Designing a minibinder against a Rieske domain-containing protein

The target is a Rieske domain-containing protein from a Verrucomicrobiales bacterium.

Target sequence: MKKALLTSLLALMITSCANDSQPDRWRFSDPLEVRAFRMNWEDKVSFDRILNPDGSLNATRIPEAGIILTGKQVAKLKAAVTGTHPKRPVVDCFWPHHAFVFYNGSEEIVGQINICFLCSNHSHSGEPSGLAGSWDFDELAELVTNIGLPIQNSNWK

Starting binder sequence: MEILEFIKIERKVNGITIKAHKLRLDDGSFALPGQVKSPKEDQPLRLPLFDSSKKGKELIDEIFEKIKKIKSWEDAEEIRKEMKEKLEKLK

The predicted pose of the binder on its target:
């Protein structure tokens, strides 16, 4: 009985060790491709994330293929969401209109960031080590604009 | 863009959850991000309304009072339809 339990525990431990590659886990030090999107522009039902539960990308995304960030733009993204930043008033509304999707070297999605500039709020998956408690939304707004995506929806401008 | 002030609604009624914020922004505009969630629905129903005009502010105030009275998913759908119709007339 105890030998059978040890064998079962060893199989579980071996299986657990084989789970190092998690699909939602990413790091800025990885060789990543990052794509930027707008989302939730004008639909009947708005989404709270760019990545659907089935792994597909949100149908409201614009542009469809996204905009690939340059290395300098990825560095700006990293600087805005890691380290120490001034706190902003927190409003717990969340209606994201911008997102970043992270791809590994095999074109597999490994993470996402969803941003609500109106509410200065965010969500993410595959949480990397070192994400800041307070993000730099001014730098994020500058980054998104430099990428070529508008920040405001049709109702604001 | 900074939020200067807000008024929050967060209610649970008849199995749905309602969250909305009436916002005043530093550029003189107003916003009403809102949503209704139901365990019977795959996605939340969004109730956003944005406008910097006097007529738009009045619509935001009117809709915010109606959001306080939502009791069902159908109530939220009717409000969203009203918001879209009235906002189109303001454009």
């Amino acid at each position: 009985m105890k030998k059978a339990l040890l064998t079962s525990l060893l199989a579980l431990m071996i299986t657990s060790c084989a789970n190092d590659s998690q699909p939602d886990r990413w790091r800025f030090s990885d060789p990543l491709e990052v794509r930027a999107f707008r989302m939730n522009w004008e639909d009947k039902v708005s989404f709270d994330r760019i990545l659907n539960p089935d792994g597909s990308l949100n149908a409201t995304r614009i542009p469809e293929a996204g905009i690939i960030l340059t290395g300098k733009q990825v560095a700006k993204l990293k600087a805005a969401v890691t380290g120490t930043h001034p706190k902003r008033p927190v409003v717990d509304c969340f209606w994201p209109h911008h997102a970043f999707v992270f791809y590994n070297g095999s074109e597999e999605i490994v993470g996402q960031i969803n941003i609500c500039f109106l509410c200065s709020n965010h969500s993410h998956s595959g949480e990397p080590s070192g994400l800041a408690g307070s993000w730099d939304f001014d730098e994020l707004a500058e980054l998104v604009t430099n990428i070529g995506l508008p920040i405001q929806n049709s109702n604001w401008k | 863009m900074e939020i200067l002030e807000f008024i929050k609604i967060e209610r649970k009624v008849n199995g749905i959850t309602i969250k909305a914020h009436k916002l005043r922004l530093d550029d003189g505009s107003f916003a009403l991000p809102g949503q209704v969630k139901s365990p019977k629905e795959d996605q939340p129903l969004r109730l956003p309304l944005f406008d910097s005009s006097k007529k738009g502010k009045e619509l935001i105030d009117e809709i915010f009072e109606k959001i306080k009275k939502i009791k069902s998913w159908e109530d939220a759908e009717e409000i969203r339809k009203e918001m879209k119709e009235k906002l189109e007339k303001l454009k």

Every structure and outcome here comes from a computer prediction, not from an experiment.

What does H21K do to the starting binder, whose His21 lies against the target's Val91, Asp92 and Cys93 and hydrogen-bonds to Asp92?

It is predicted to be severely damaging, so the starting binder remains the parent, meaning the best design so far. The mutant cannot be placed reliably on the target. Lysine could in principle pair with Asp92, which suggests that histidine's ring shape and hydrogen-bond geometry matter more than charge.

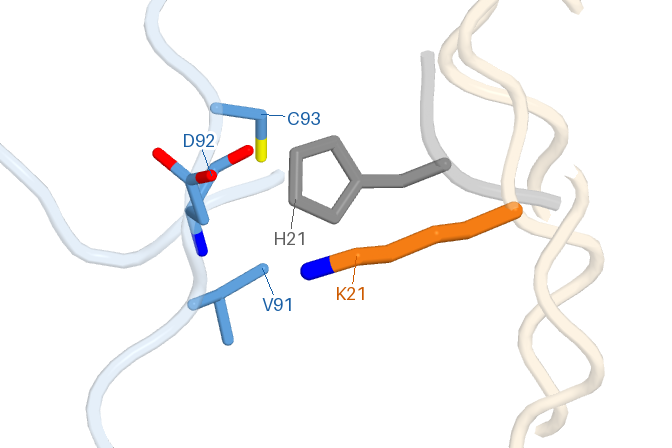
H21K beside target Val91, Asp92 and Cys93, with the old side chain gray, the new one orange and target residues blue. Dashes in these pictures mark polar contacts in a single prediction; the text follows the consensus of the predictions, so the two can differ.

The binder's Pro33 touches target Cys93, and its Pro48 touches target Trp95. How does a design with P33V and P48A fare?

It far outperforms the parent in silico, and both mutations are carried forward. Val33 reaches Trp95 as well as Cys93, Ala48 stays against Trp95, and binder Arg46 gains a salt bridge to target Asp48. Both positions lie in strands, where proline restricts the backbone and lacks an amide hydrogen, so the sheet may now form better. This design alone cannot divide the credit.

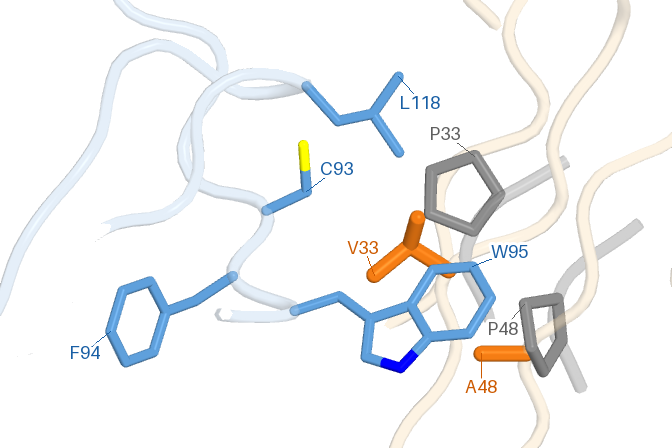
P33V and P48A with target Cys93, Phe94, Trp95 and Leu118.

Binder Glu10 sits near the like-charged Asp92 of the target. What follows from E10K?

Predicted binding is essentially unchanged, and the tolerated mutation is not kept. Lys10 finds no lasting partner, and binder Ala31 loses its contact with target Leu118. The repulsion from Glu10 probably costs little.

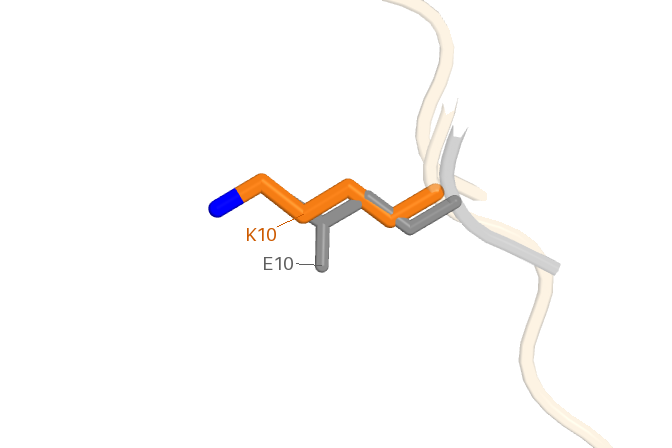
E10K, with no target residue near enough to be drawn.

What happens when L23V shortens a binder side chain that rests on target Leu118?

The mutation is predicted to weaken binding greatly, and the parent stays. No dependable complex emerges. Although valine suits a strand, it may be too short to maintain the hydrophobic contact with Leu118.

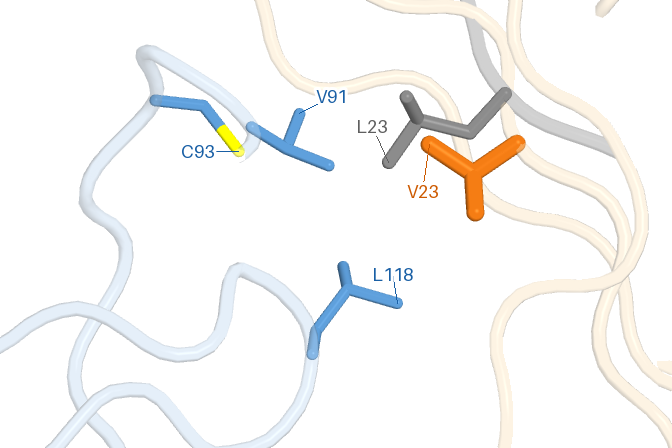
L23V with target Val91, Cys93 and Leu118.

In the parent, Phe50 lies against target Asn153 and Trp156. What is the effect of F50L?

It is predicted to be advantageous, and this design becomes the parent. Leu50 retains the Trp156 contact, while binder Asp42 gains one with target Pro53 and binder Ala31 eases away from target Leu118. A smaller hydrophobic side chain may let the binder settle more comfortably.

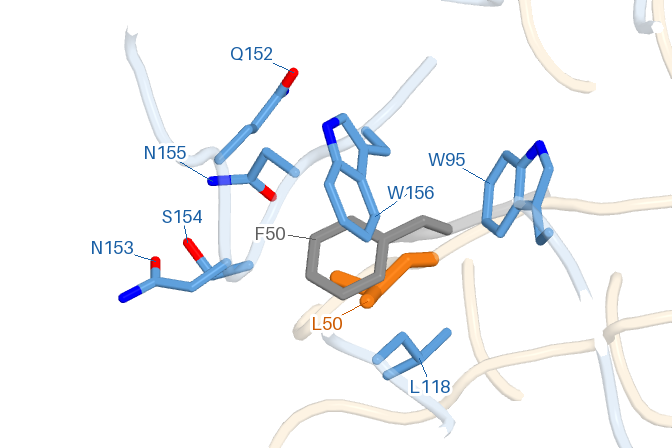
F50L among target residues including Trp95, Leu118, Asn153 and Trp156.

Binder Ala31 now only grazes target Leu118. How does A31M compare with the parent?

It underperforms badly in silico and is dropped. With no trustworthy bound arrangement to inspect, one plausible inference is that the space beside Leu118 is too tight for methionine.

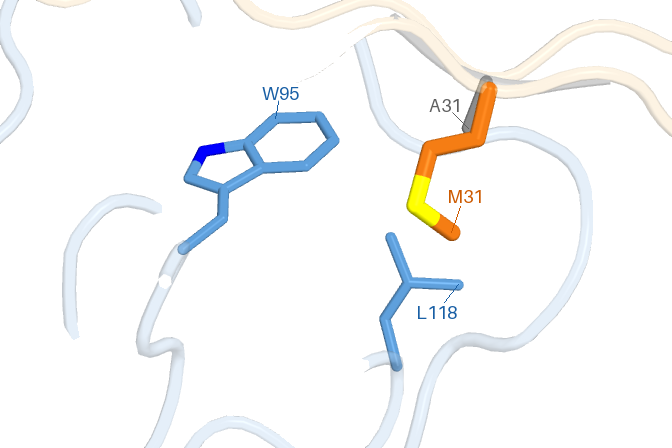
A31M laid onto the parent's pose, with target Trp95 and Leu118.

D27Y and P44N alter two binder loops, where Asp27 has no stable target contact and Pro44 leans on target Asp48. What is the result?

The pair is predicted to weaken binding and is not kept. Tyr27 makes no stable contact either, while Asn44 forms a hydrogen bond to Asp48 and a backbone-to-backbone one with target Ser46. These contacts do not explain the decline. Losing proline's rigidity may be costly, but D27Y could also contribute.

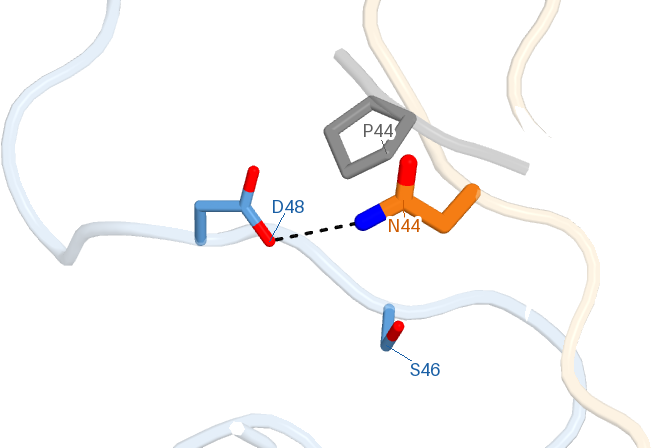
P44N with target Ser46 and Asp48.

What if A48P restores the original proline where binder Ala48 meets target Trp95?

The reversal is predicted to be highly damaging, so alanine stays. Pro48 still touches Trp95, but binder Asp42 loses target Pro53. This single mutation shows that alanine matters in the current parent, probably because proline distorts the strand.

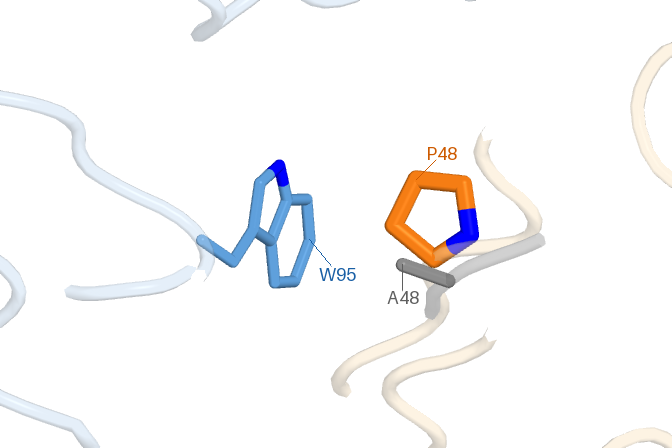
A48P beside target Trp95.

The binder's His21 engages target Val91, Asp92 and Cys93, its Asp42 touches target Pro53 and forms a salt bridge with target Arg49, and its Lys91 has no regular partner. What do H21R, D42H and K91E do together?

They are predicted to weaken binding sharply, and none is retained. The binder's placement becomes uncertain. Given the H21K result, another long cation at position 21 is a likely culprit, though removing the charge of Asp42 may also hurt.

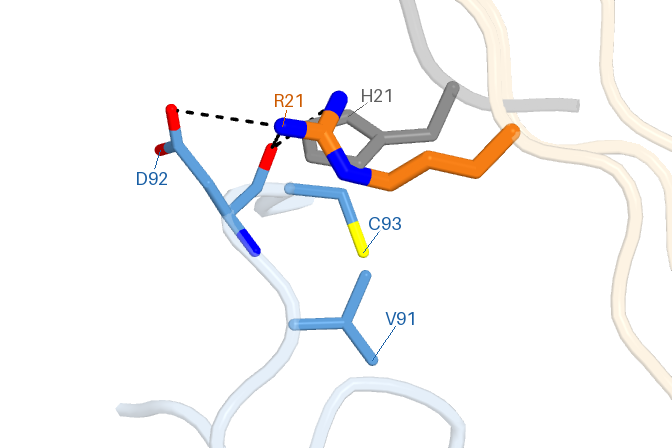
H21R with target Val91, Asp92 and Cys93.

Binder Ile3 touches target Val91, and binder Lys37 and Arg46 both form salt bridges with target Asp48. Arg46 also lies along target Ser46 and Trp95, hydrogen-bonding to Ser46 and the Phe94 backbone. How does a design with I3E, K37S and R46K perform?

In silico it underperforms by a wide margin, leaving the parent in place. No reliable binding mode is found. Putting a charge against Val91, removing a salt bridge and losing arginine's broad, flat tip could each be responsible.

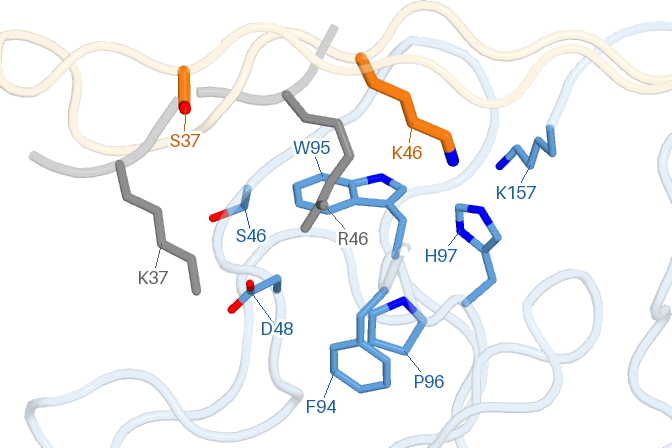
R46K and K37S with target residues including Ser46, Asp48, Phe94 and Trp95.

Binder Leu49 brushes target Trp95, while binder Leu50 sits on target Trp156. What comes of L49K with L50M?

The combination is predicted to be damaging and is set aside. Lys49 gains a salt bridge to target Asp43, and Met50 touches target Leu118 as well as Trp156. However, binder Asp42 loses target Pro53, and binder Arg46 loses its hydrogen bond to target Ser46. The local gains may come at the expense of the fit elsewhere.

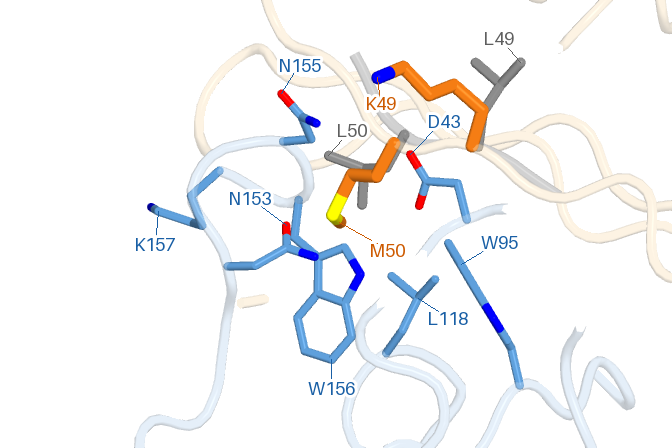
L49K and L50M with target residues including Asp43, Trp95, Leu118 and Trp156.

What does F6M do where binder Phe6 rests against target Val91?

This design underperforms in silico, so phenylalanine stays. Met6 still touches Val91, leaving no obvious explanation in the contacts. A rigid ring may simply cover the valine better than a flexible chain.

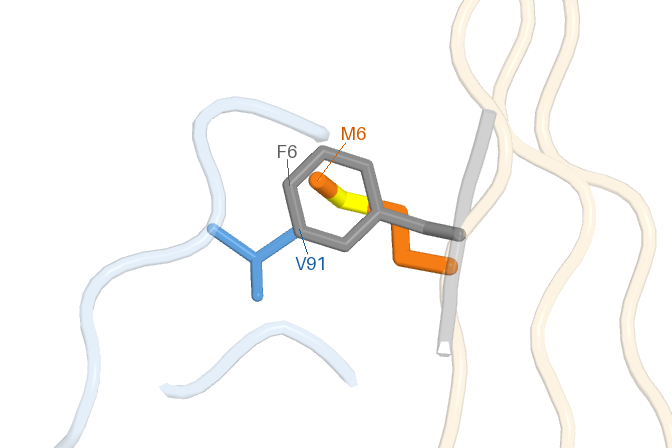
F6M beside target Val91.

Binder Lys19 forms a salt bridge with target Asp92 and hydrogen-bonds to its backbone, while binder Ala48 and Leu50 meet target Trp95 and Trp156, respectively. What is the effect of K19Y, A48W and L50F?

Together they are predicted to be very damaging, and the parent is unchanged. The modelled complex is too uncertain to read. Tyrosine cannot supply the salt bridge, tryptophan may crowd Trp95, and L50F undoes an earlier gain, so the blame may be shared.

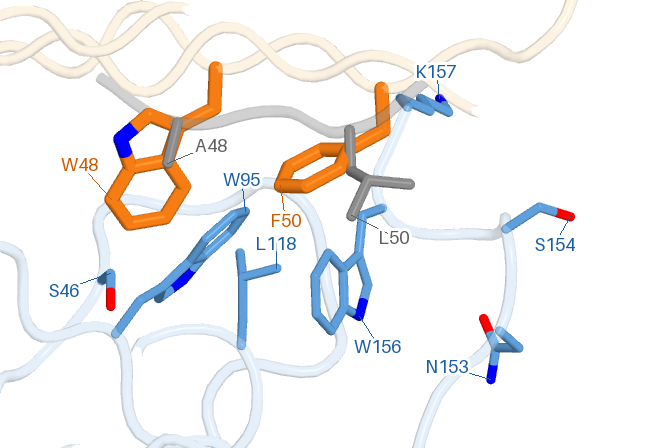
A48W and L50F with target residues including Ser46, Trp95, Asn153 and Trp156.

How do A48L and S52M fare, given that binder Ala48 touches target Trp95 and binder Ser52 lies in a loop without a consistent target contact?

They are predicted to weaken binding substantially and are discarded. Leu48 still meets Trp95 and Met52 finds no partner, while binder Asp42 and Pro44 lose target Pro53 and Asp48, respectively. Extra bulk at position 48 may lever that loop away, although S52M is not ruled out.

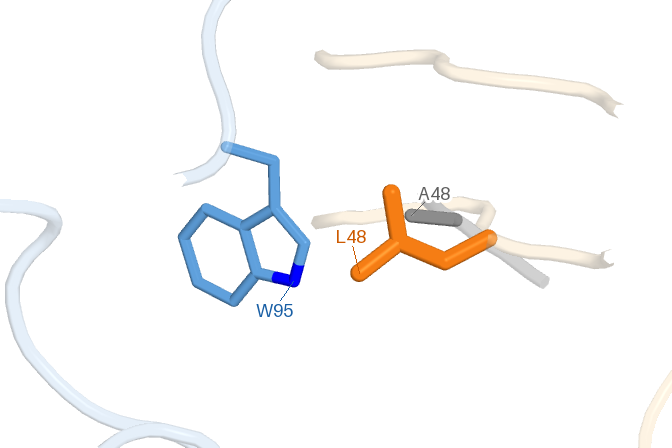
A48L beside target Trp95.

Binder Gln35 skims target Asp48, and binder Arg46 engages target Ser46, Asp48, Phe94 and Trp95. From a helix, binder Lys84 touches target Asp43 and hydrogen-bonds to its backbone. What happens with Q35R, R46F and K84L?

The set is predicted to strengthen binding and gives the new parent. Phe46 lies against target Ser46, Phe47, Asp48 and Trp95, whereas Arg35 only grazes target Asp92 and Phe94, and Leu84 scarcely reaches target Lys44 and Val45. Binder Gln43 and Lys91 gain contacts with target Pro53 and Asp43, respectively. Aromatic packing may more than repay arginine's lost polar bonds, but no design isolates R46F.

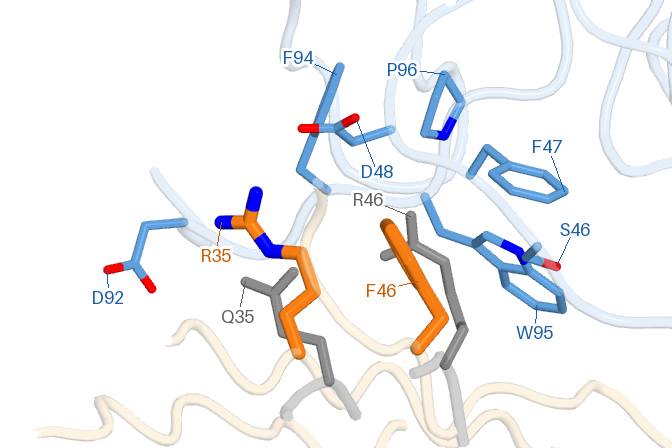
R46F and Q35R with target residues including Ser46, Phe47, Asp48, Asp92, Phe94 and Trp95.

Binder Val33 sits against target Cys93 and Trp95, and binder Pro44 against target Asp48. What do V33L and P44K bring?

The design underperforms heavily in silico and is not adopted. Leu33 keeps the same partners, but Lys44 lands near the positive Arg49 of the target. Binder Leu23 and Gln43 also lose target Leu118 and Pro53, respectively. Charge repulsion, a looser loop and crowding at position 33 are all plausible causes.

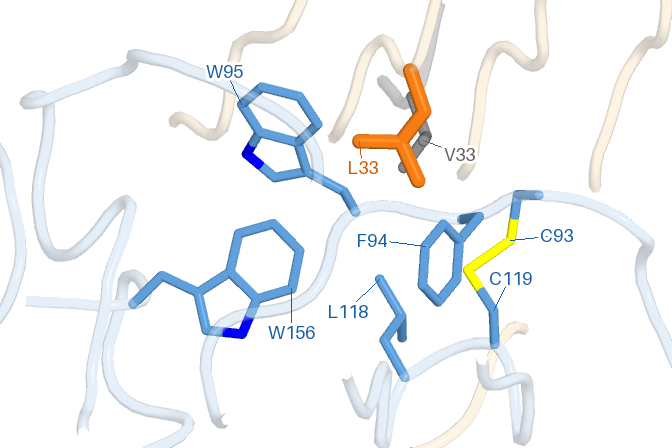
V33L with target residues including Cys93, Trp95 and Leu118.

What about A31K with P44E, where binder Ala31 lightly touches target Leu118 and binder Pro44 rests on target Asp48?

This pair is predicted to be severely damaging, and the parent stands. No convincing complex is obtained. Lysine may be too large and polar beside Leu118, and glutamate may repel Asp48. Their effects cannot be separated, though every design altering either position has underperformed.

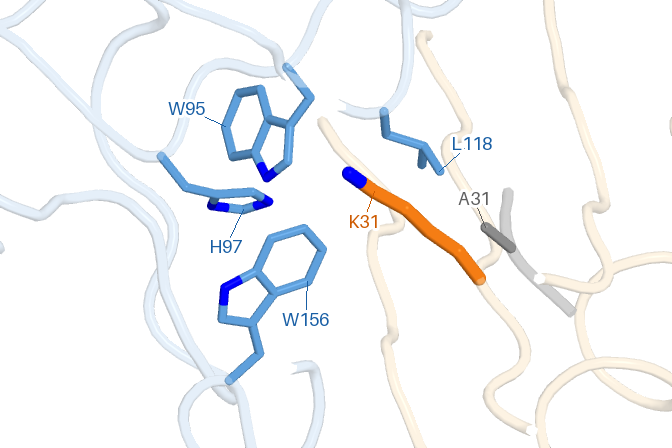
A31K with target Trp95, His97, Leu118 and Trp156.

The best design overall carries P33V, Q35R, R46F, P48A, F50L and K84L. It far outperforms the starting binder in silico, and its interface is predicted with confidence.

Final binder sequence: MEILEFIKIERKVNGITIKAHKLRLDDGSFALVGRVKSPKEDQPLFLALLDSSKKGKELIDEIFEKIKKIKSWEDAEEIRKEMLEKLEKLK

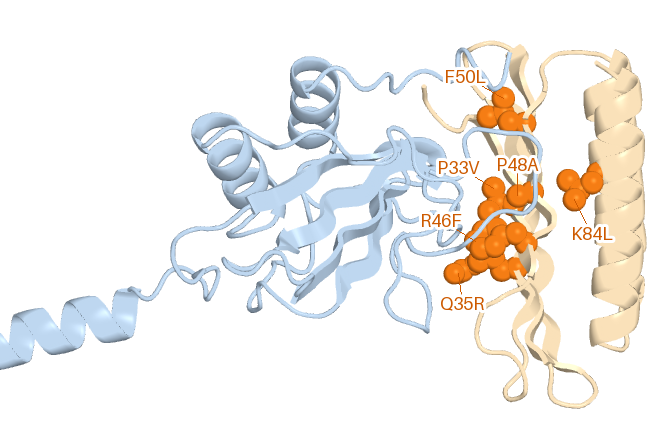
The final complex, with the target pale blue, the binder pale orange and the side chains that differ from the start as orange spheres.

The predictions favor a binder that covers the target's Val91, Cys93, Trp95 and Leu118 with nonpolar side chains of well-matched size. The binder's Ile3 and Phe6 meet Val91, with phenylalanine preferred to methionine at 6. Its Leu23 and Leu25 meet Leu118, with leucine preferred to valine at 23 and a small alanine favored nearby at 31. Around target Trp95, the favored binder residues are Val33, which also covers Cys93, an aromatic Phe46, a small Ala48 and Leu50, which rests on Trp95 in the final model.

Among polar contacts, the predictions favor keeping binder His21 against target Asp92, alongside salt bridges from binder Lys8 and Lys19, and keeping binder Pro44 by target Asp48, though position 44 is only ever changed in combination. They disfavor long cations at binder position 21, long side chains at 31, and proline or, less certainly, bulk at 48. An added hydrogen bond or salt bridge does not ensure better predicted binding, which appears to depend more on how the whole binder fits.